# Side-chain changes in a minibinder against a Nocardia ESAT-6-like protein

The target is an ESAT-6-like protein from Nocardia, and the sequence used here may represent one domain of it. Its binding site runs along helices and combines nonpolar side chains with scattered charged and polar ones. The starting design is a 93-residue minibinder that meets this surface mainly through its first and second helices.

Target sequence: MTNPFTVNLAELDEITQKIRAFDGFITDSLAGLEQRIAAMHQNWTGEAATKHAQAHREWMQGATEVREGIATVCDIARQAHENYTETLTSNLRMLGRE

Starting binder sequence: EELTEEEREIAEESREERERIVFAMLESSSIVIKAMKVAGASPDQIERAKEFFRQAYQKFVDRYEELFDDDDDDDEEFYEEVVERWREDLEDE

Backbone model:
């Protein structure tokens, strides 16, 4: 049996870096979108403008939920890896899997 | 009630930005699910994460007609295509 922990750790670090890059792009893009929508609503009024502003606010909330979910799942993956590593490295003793 | 040309241009540019953002979010969530598999997360944890993202994206699709557009069916097709691609990536592994 080779050392799967070393391979999993390196691959996990690579994936985490990709996630951070995507999060940076998403963060920048959301900020740009917010500025564009705010500028649009300075001169746009009426029922259609109100409906659009509400839809944008709900869309932003949905985007935020997805981003938080990504961060949560990333933390779960790291925690699962730490628990797995502790179980294997402490084969002589059993600690809680936290 | 009718949009001016300027408002129409801004709406179009905003729609394109939203599509790029949704695409990036789909890539990120797909990559995070792969991270769970690489990290050795239990099948139960992986299934819960998949269900969370499935529900989150379904909410986007379900609210689309009311949130973004009443007069263009192409956006609905875009969101459904995006959700379908997400599903294929998950089933491939």
């Amino acid at each position: 049996m080779t050392n799967p922990f070393t391979v999993n750790l390196a691959e996990l670090d690579e994936i985490t870096q990709k996630i951070r890059a995507f999060d940076g792009f998403i963060t920048d893009s959301l900020a740009g979108l917010e500025q564009r929508i705010a500028a649009m609503h300075q001169n746009w009024t009426g029922e259609a403008a109100t409906k659009h502003a509400q839809a944008h606010r709900e869309w932003m909330q949905g985007a935020t939920e997805v981003r938080e979910g990504i961060a949560t799942v990333c933390d779960i993956a790291r925690q699962a890896h730490e628990n797995y590593t502790e179980t294997l490295t402490s084969n002589l003793r059993m600690l809680g899997r936290e | 009630e009718e949009l001016t040309e300027e408002e129409r241009e801004i709406a179009e540019e905003s729609r394109e930005e939203r599509e790029r953002i949704v695409f990036a979010m789909l890539e990120s969530s797909s990559i995070v699910i792969k991270a769970m598999k690489v990290a050795g997360a239990s099948p139960d944890q992986i299934e819960r994460a998949k269900e969370f993202f499935r529900q989150a994206y379904q909410k986007f699709v379900d609210r689309y007609e009311e949130l973004f557009d009443d007069d263009d069916d192409d956006d609905e097709e875009f969101y459904e295509e995006v959700v379908e691609r997400w599903r294929e990536d998950l089933e491939d592994e």

All structures and outcomes here are computed predictions, not measurements. Every mutation is in the binder, and each step is made from and compared with the best design so far.

## 1. Met25 to Leu, Ala35 to Leu, Ala56 to Arg and Arg63 to Leu

In helix 1, Met25 rests on target Ile26, Ala63 and Val66, and Ala35 on target Ile15. In helix 2, Ala56 and Arg63 only graze target Val66 and Glu58, respectively.

The variant is expected to be a stronger binder, and all four mutations are carried forward. Leu25 keeps the methionine's partners and adds target Arg67, while Leu35 extends to target Leu12, Cys74 and Ala77. Arg56 forms a salt bridge with target Glu65 and lies against Val66, and Leu63 settles on target Glu58 and Trp59. Fuller nonpolar packing and the new charge pair probably help, although no mutation can be credited individually.

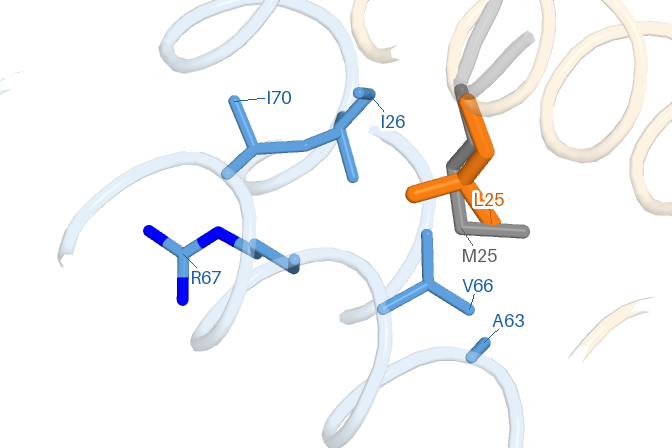
Met25 to Leu beside target Ile26, Ala63, Val66, Arg67 and Ile70, with the old side chain in gray, the new one in orange and target residues in blue. Only one of the repeated predictions is pictured each time, with dashes for its possible hydrogen bonds; a bond that most other predictions lack is treated as absent in the text.

## 2. Ser14 to Val, Glu17 to Asp, Arg18 to Tyr and Tyr64 to Gln

Ser14 skims target Leu33, Arg36 and Ile37. Glu17 hydrogen-bonds to target Ser29 and touches Leu33, Arg18 lies along target Leu33 and Trp59, and Tyr64 has no lasting target contact.

The set is predicted to be tolerated, without a gain, and is not kept. Val14 sits more firmly on the serine's neighbors, Asp17 pairs with target Arg36 instead of Ser29, and Tyr18 adds a hydrogen bond to target His56. Gln64 stays off the interface. These additions may be offset by binder Leu3 and Ala11 losing contact around target Met40.

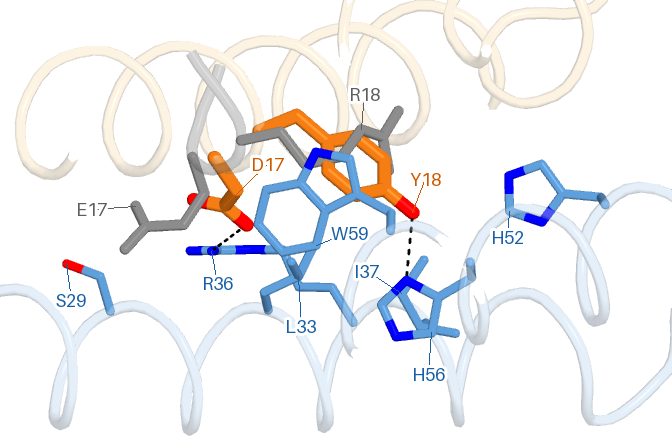
Arg18 to Tyr and Glu17 to Asp, with target Ser29, Leu33, Arg36, Ile37, His56 and Trp59.

## 3. Arg18 to Tyr

This step changes only Arg18, the helix 1 residue lying against target Leu33 and Trp59.

Predicted binding is about the same, so arginine stays. The tyrosine retains both partners, reaches target Ile37 and hydrogen-bonds to target His56, while the binder loses contacts with target Met40 and a hydrogen bond to Ser29. A positive charge appears unnecessary here, perhaps because the ring can replace the nonpolar stem of arginine.

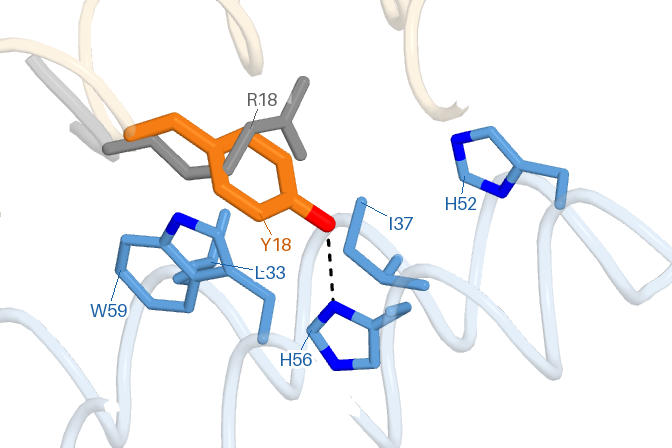
Arg18 to Tyr among target Leu33, Ile37, His52, His56 and Trp59.

## 4. Phe60 to Leu

Phe60, in helix 2, covers target Trp59, Gly62 and Ala63.

The mutation is predicted to be advantageous, and Leu60 joins the best design so far. Leucine touches the same residues, so the contacts alone do not explain the gain. One possibility is that a smaller nonpolar side chain fits more easily against the target helix, where glycine and alanine allow a close approach.

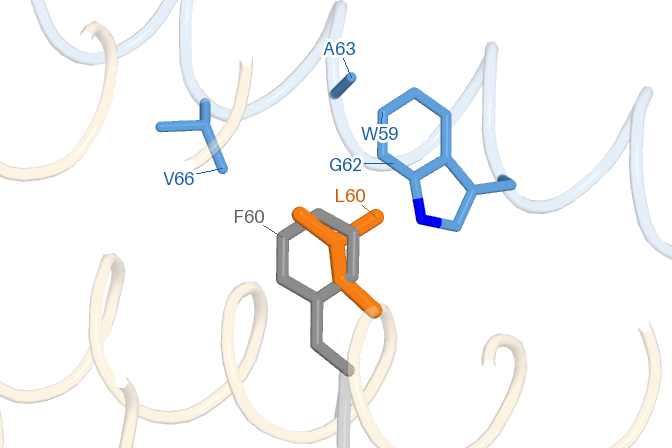
Phe60 to Leu facing target Trp59, Gly62, Ala63 and Val66.

## 5. Glu13 to Asp, Arg18 to Lys, Leu63 to Ile and Leu67 to Lys

Glu13 forms a salt bridge with target Arg36, and Arg18 contacts target Leu33 and Trp59, with a hydrogen bond to His56 in this model. Leu63 rests on target Glu58 and Trp59, and Leu67 on target His52, Ala55, His56 and Trp59.

A weaker binder is expected, and the mutations are dropped. Lys18 and Ile63 preserve their predecessors' contacts, but the shorter Asp13 loses the salt bridge and Lys67 has no stable hold on the target. Either loss could contribute, and a new salt bridge between binder Lys59 and target Glu65 evidently does not compensate.

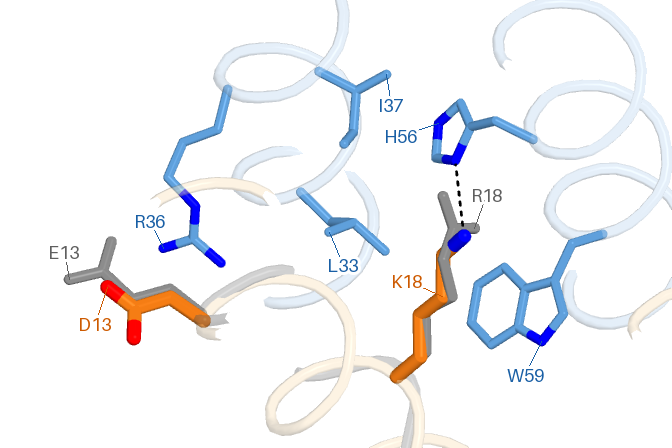
Arg18 to Lys and Glu13 to Asp, shown with target Leu33, Arg36, His56 and Trp59.

## 6. Leu67 to Ala

Leu67 sits in helix 2 against target His52, Ala55, His56 and Trp59.

Shortening it is predicted to be tolerated but no better, so leucine is retained. Alanine only brushes target His52 and Ala55, while neighboring binder Phe68 comes onto both, and onto His56. This substitute packing may cover for the missing leucine. It also suggests that lost contact at position 67 is not enough to explain step 5.

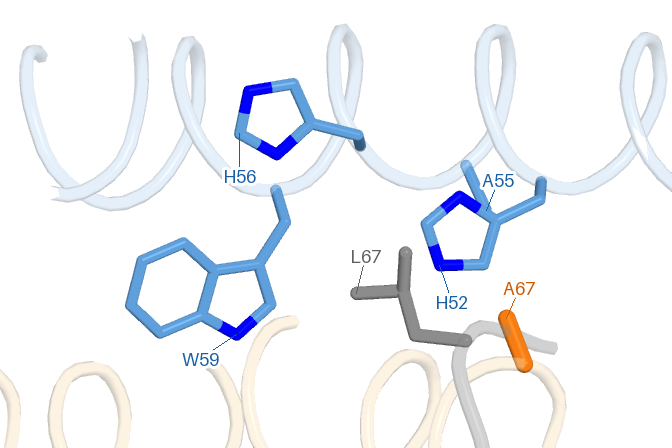
Leu67 to Ala opposite target His52, Ala55, His56 and Trp59.

## 7. Ala49 to Ser

Ala49, in helix 2, makes only glancing contact with target Val73.

The prediction is essentially unchanged, and the mutation is not adopted. Serine is equally peripheral and gains no hydrogen bond to the target, so its hydroxyl seems to add little.

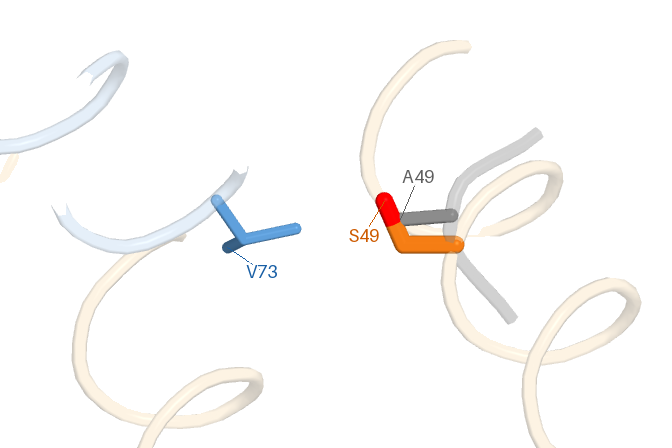
Ala49 to Ser near target Val73.

## 8. Glu7 to Tyr, Ser14 to Phe, Ile21 to Met and Lys59 to Gln

Ile21 nestles among target Ser29, Leu30, Leu33 and Trp59. The others make light contact: Glu7 with target Met40, Asn43 and Trp44, Ser14 with target Leu33, Arg36 and Ile37, and Lys59 with target Glu58 and Glu65.

Together they are predicted to be severely damaging, and none is kept. Tyr7 and Phe14 both press against target Met40, while binder Leu3 and Ala11 lose it. Met21 gives up target Leu33, and Gln59 has no steady partner. The new rings may displace existing packing, or methionine may fit poorly at position 21. This step cannot distinguish the two.

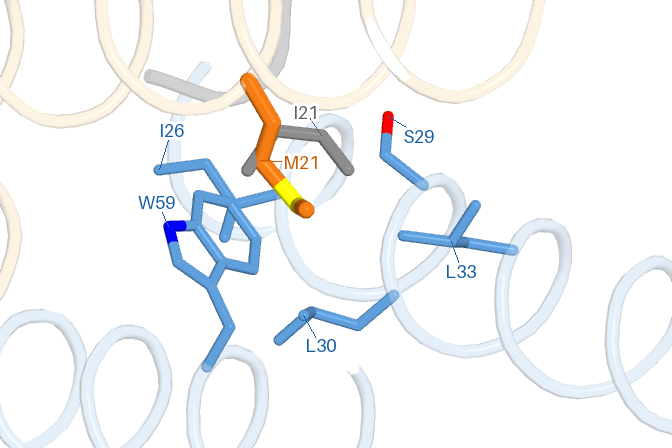
Ile21 to Met with target Ile26, Ser29, Leu30, Leu33 and Trp59.

## 9. Ile21 to Ser, Ala24 to Leu, Phe52 to Leu and Glu66 to Trp

Ile21 occupies the space beside target Ser29, Leu30, Leu33 and Trp59, and Ala24 meets target Phe22, Phe25 and Ile26. Phe52 lies over target Gly69, while Glu66 scarcely reaches target Ala55.

This variant is expected to bind more weakly and is set aside. Ser21 hydrogen-bonds to target Ser29 but loses the isoleucine's nonpolar contacts. Leu24 finds no new partners, Leu52 draws back from target Gly69, and Trp66 remains marginal. Reduced packing at position 21 is a plausible cause, though the salt bridge from binder Arg56 to target Glu65 also disappears.

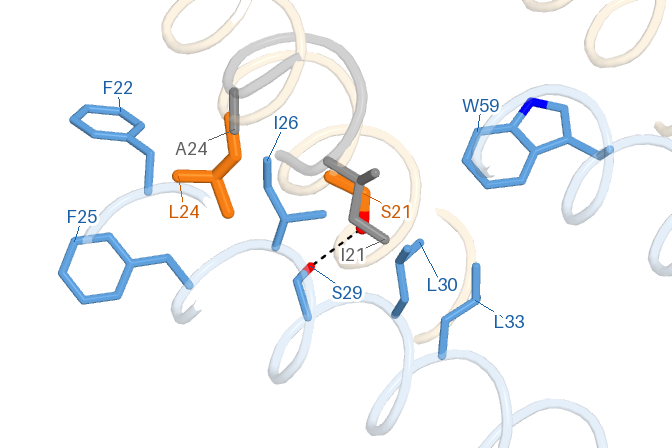
Ile21 to Ser and Ala24 to Leu, with target Phe22, Phe25, Ile26, Ser29, Leu30, Leu33 and Trp59.

## 10. Glu17 to Leu

Glu17, in helix 1, hydrogen-bonds to target Ser29 and leans on Leu33.

Leucine is predicted to be tolerated, with no advantage, and glutamate stays. The new side chain lies against target Ser29, Leu33 and Arg36. The hydrogen bond therefore seems dispensable, at least when packing replaces it.

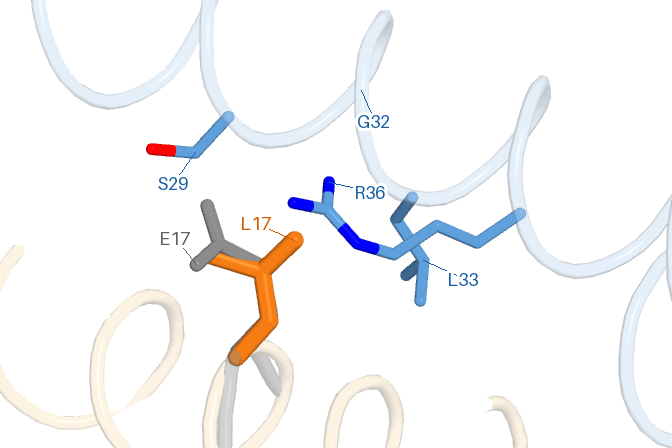
Glu17 to Leu alongside target Ser29, Gly32, Leu33 and Arg36.

## 11. Val38 to Leu

Val38, late in helix 1, touches target Val7 in a loop.

No clear change in binding is predicted, and valine is retained. Leucine exchanges that contact for faint ones with target Glu11 and Ile15, suggesting an edge position where extra length has little to fill.

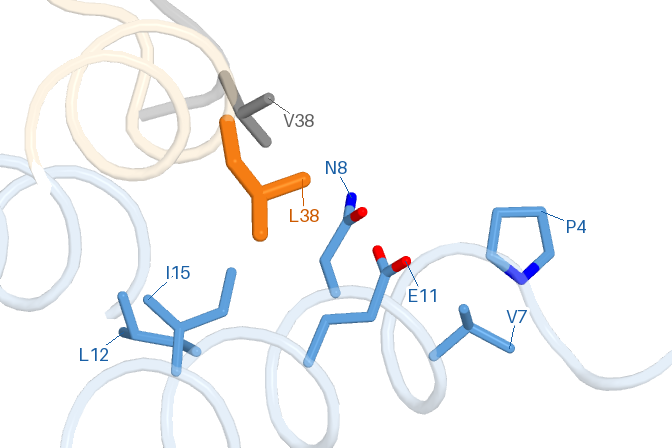
Val38 to Leu near target Val7, Glu11, Leu12 and Ile15.

## 12. Ile21 to Val, Ile31 to Tyr, Phe53 to Tyr and Leu63 to Gly

Ile21 contacts target Ser29, Leu30, Leu33 and Trp59, and Ile31 meets target Lys18, Ile19 and Phe22. Phe53 covers target Val66, Gly69, Ile70 and Val73, and Leu63 lies on target Glu58 and Trp59.

The result is expected to be a much weaker binder and is discarded. Although Tyr31 adds target Ile15, Val21 keeps only target Trp59, Tyr53 loses target Gly69 and Val73, and Gly63 is nearly out of reach. Packing thus thins on both binder helices, and glycine may also destabilize helix 2. The share of each mutation is unknown.

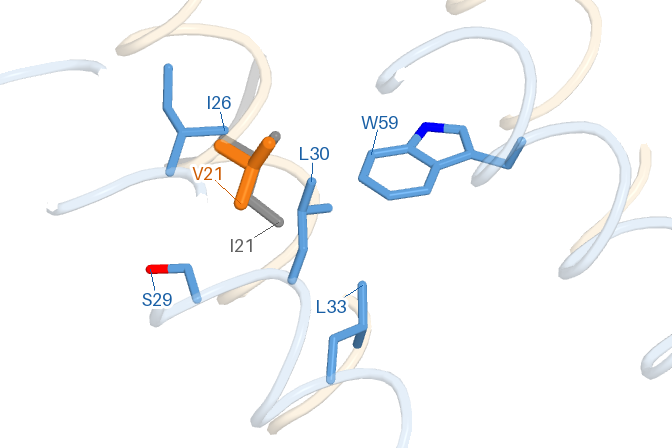
Ile21 to Val facing target Ile26, Ser29, Leu30, Leu33 and Trp59.

## 13. Glu17 to Asp

Glu17, which touches target Leu33 and hydrogen-bonds to Ser29, is shortened by one carbon.

The mutation is predicted to be neutral and is not carried forward. Aspartate keeps target Leu33 and trades the hydrogen bond for a salt bridge with target Arg36. Taken with step 10, this suggests that position 17 has several roughly equivalent ways to meet the target.

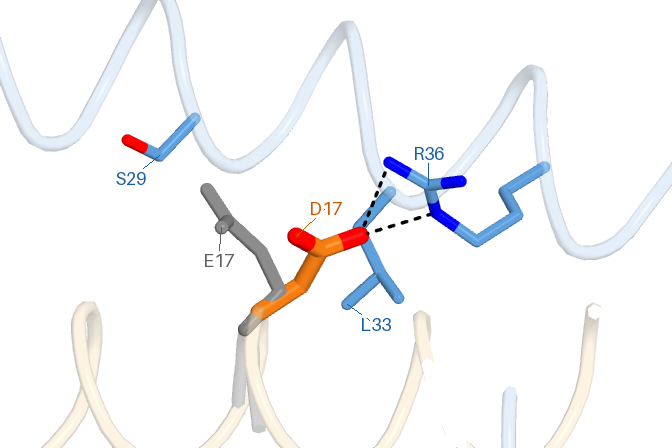
Glu17 to Asp with target Ser29, Leu33 and Arg36.

## 14. Ile21 to Phe

Here Ile21 alone is changed, within its enclosure of target Ser29, Leu30, Leu33 and Trp59.

Phenylalanine is predicted to be severely damaging, and isoleucine stays. The ring keeps target Leu30 and Trp59 but shifts toward Ile26 and Ala63, leaving Ser29 and Leu33. Nearby, binder Ala24 loses target Phe22 and Ile26, and binder Glu17 loses packing against target Ser29. The ring probably disturbs the seating of helix 1. Since the Met, Ser and Val variants also fared poorly, albeit alongside other mutations, this position appears to need a particular shape as well as nonpolar character.

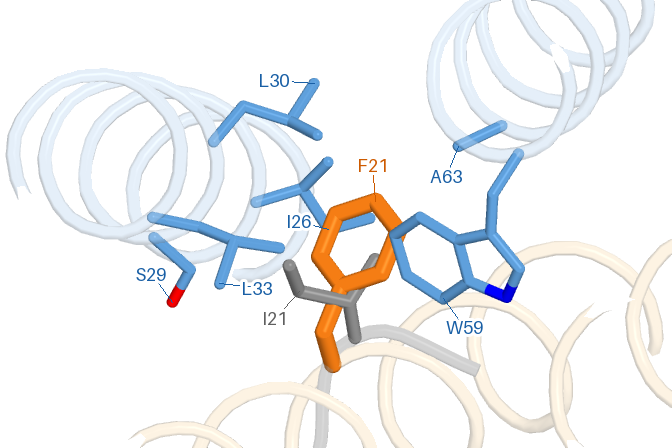
Ile21 to Phe among target Ile26, Ser29, Leu30, Leu33, Trp59 and Ala63.

## 15. Arg20 to Trp, Ser29 to Leu, Lys59 to Arg and Leu60 to His

Arg20 grazes target Phe25, and Lys59 lightly meets target Glu58 and Glu65. Binder Ser29 rests on target Ile70, and Leu60 on target Trp59, Gly62 and Ala63.

Much weaker binding is expected from this combination, which is rejected. Trp20 and Arg59 remain peripheral, and Leu29, despite its size, has less contact with target Ile70. His60 keeps the leucine's partners but places a polar ring against a largely nonpolar patch. That mismatch, or crowding by Leu29, could explain the decline, which comes with binder Phe53 losing target Val66.

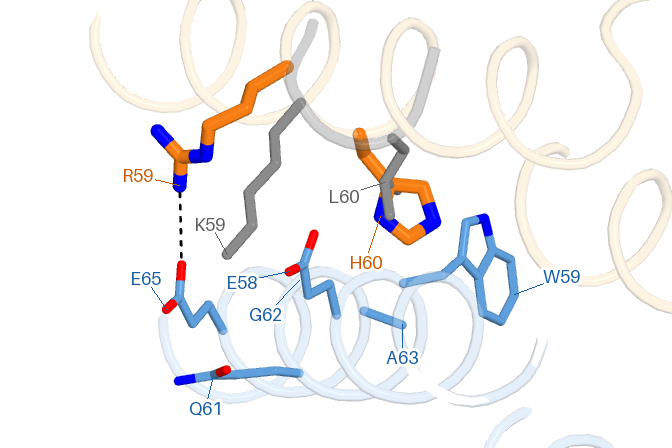
Leu60 to His and Lys59 to Arg, with target Glu58, Trp59, Gly62, Ala63 and Glu65.

## 16. Lys59 to Ser

Lys59, in helix 2, lies just within reach of target Glu58 and Glu65.

Serine is predicted to be tolerated without improving the design, so lysine remains. The short side chain makes no persistent target contact. The lysine's loose association with the glutamates apparently contributes little, which makes position 59 an unlikely main cause of the declines in steps 8 and 15.

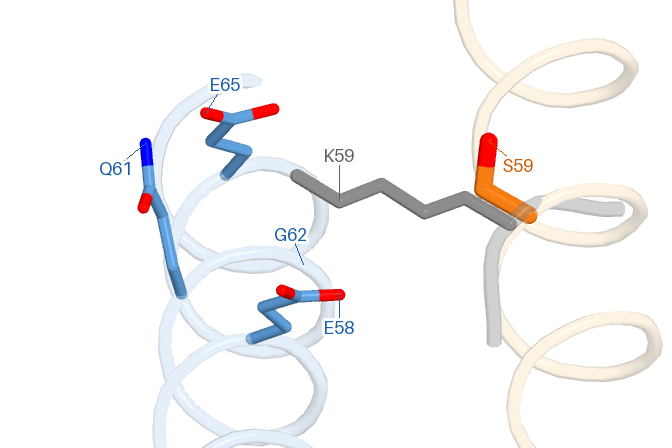
Lys59 to Ser opposite target Glu58, Gln61, Gly62 and Glu65.

## 17. Glu17 to Tyr, Ala24 to Phe, Leu35 to Met and Arg56 to Gln

Glu17 contacts target Ser29 and Leu33, and Ala24 faces target Phe22, Phe25 and Ile26. Leu35 sits among target Leu12, Ile15 and Ala77, while Arg56 pairs with target Glu65 and touches Val66.

The mutations are predicted to be damaging as a group and are not kept. Tyr17 adds target Gly32 and Arg36, Met35 adds target Cys74, and Phe24 has the same partners as alanine. Gln56 loses the salt bridge, although binder Lys59 forms one with target Glu65 instead. The loss of Arg56 may matter, or the bulk of Phe24 may loosen helix 1, since binder Ser28 and Ser29 lose target Phe22 and Ile70, respectively.

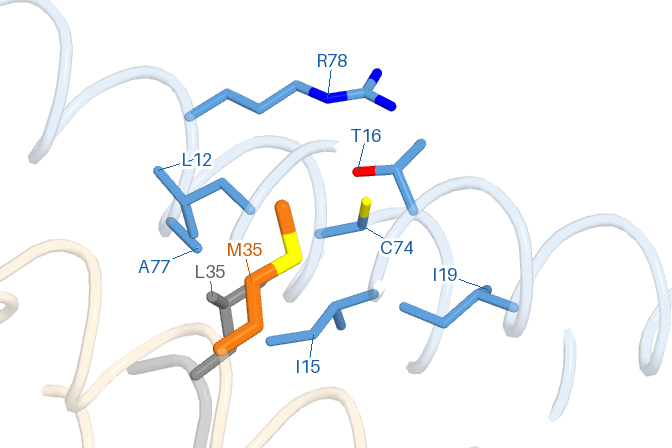
Leu35 to Met with target Leu12, Ile15, Ile19, Cys74 and Ala77.

## 18. Arg18 to Trp, Leu25 to Tyr, Phe53 to His and Leu60 to Tyr

Arg18 meets target Leu33, His56 and Trp59, and Leu25 meets target Ile26, Ala63, Val66 and Arg67. Phe53 lies across target Val66, Gly69, Ile70 and Val73, and Leu60 against target Trp59, Gly62 and Ala63.

This design is expected to be a far weaker binder and is dropped. Its placement on the target is too uncertain for new contacts to be described. Crowding by larger rings and added polarity in the nonpolar center are plausible causes, but neither can be confirmed.

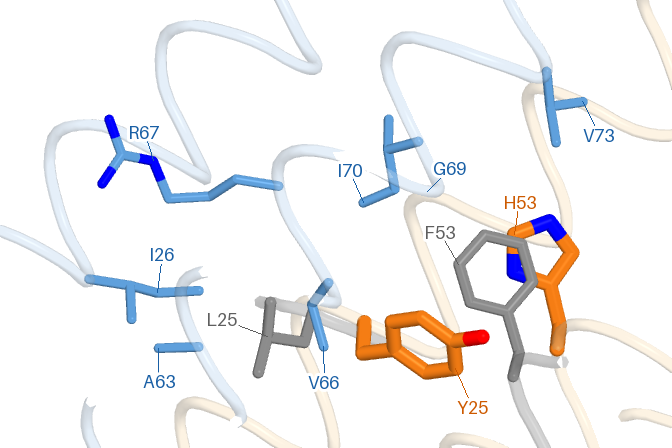
Leu25 to Tyr and Phe53 to His, with target Ile26, Ala63, Val66, Gly69, Ile70 and Val73.

## The best design and what the target favors

The best design overall comes from step 4 and carries Met25 to Leu, Ala35 to Leu, Ala56 to Arg, Phe60 to Leu and Arg63 to Leu. It is expected to be a much stronger binder than the starting design, and its interface is modelled with confidence.

Final binder sequence: EELTEEEREIAEESREERERIVFALLESSSIVIKLMKVAGASPDQIERAKEFFRQRYQKLVDLYEELFDDDDDDDEEFYEEVVERWREDLEDE

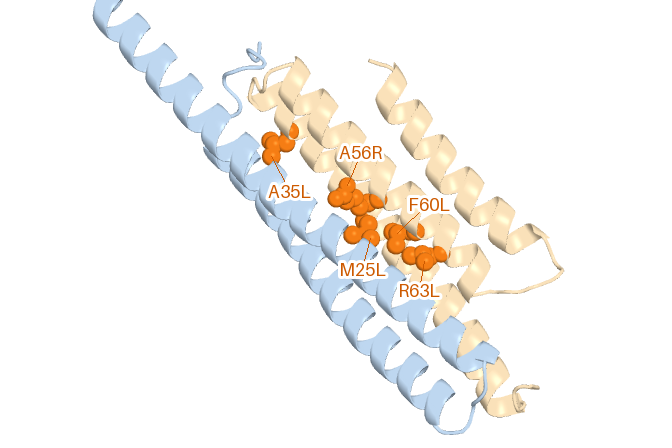
The whole final complex, with the target in pale blue, the binder in pale orange and side chains that differ from the start as orange spheres.

The predictions favor medium-sized aliphatic side chains at the center of the interface. The clearest cases, each supported by a single mutation, are binder Ile21 against target Leu30, Leu33 and Trp59, and binder Leu60 against target Trp59, Gly62 and Ala63. Both are preferred to phenylalanine.

Binder Leu25, Leu35 and Leu63 extend the nonpolar contact, and Arg56 supplies a positive partner for target Glu65, though their benefit is predicted only as a group. Less direct evidence favors keeping binder Phe53 over target Ile70 and Val73, a small residue at position 24, and Glu13 within reach of target Arg36. Binder positions 17, 18, 38, 49, 59 and 67 each accept at least one substitution with little predicted effect.

The predictions argue against a ring at binder position 21 and, more tentatively, against shrinking that residue or putting bulky or polar groups into the closely packed center. For this target, they favor side chains that fit the available space over those that simply touch more of it.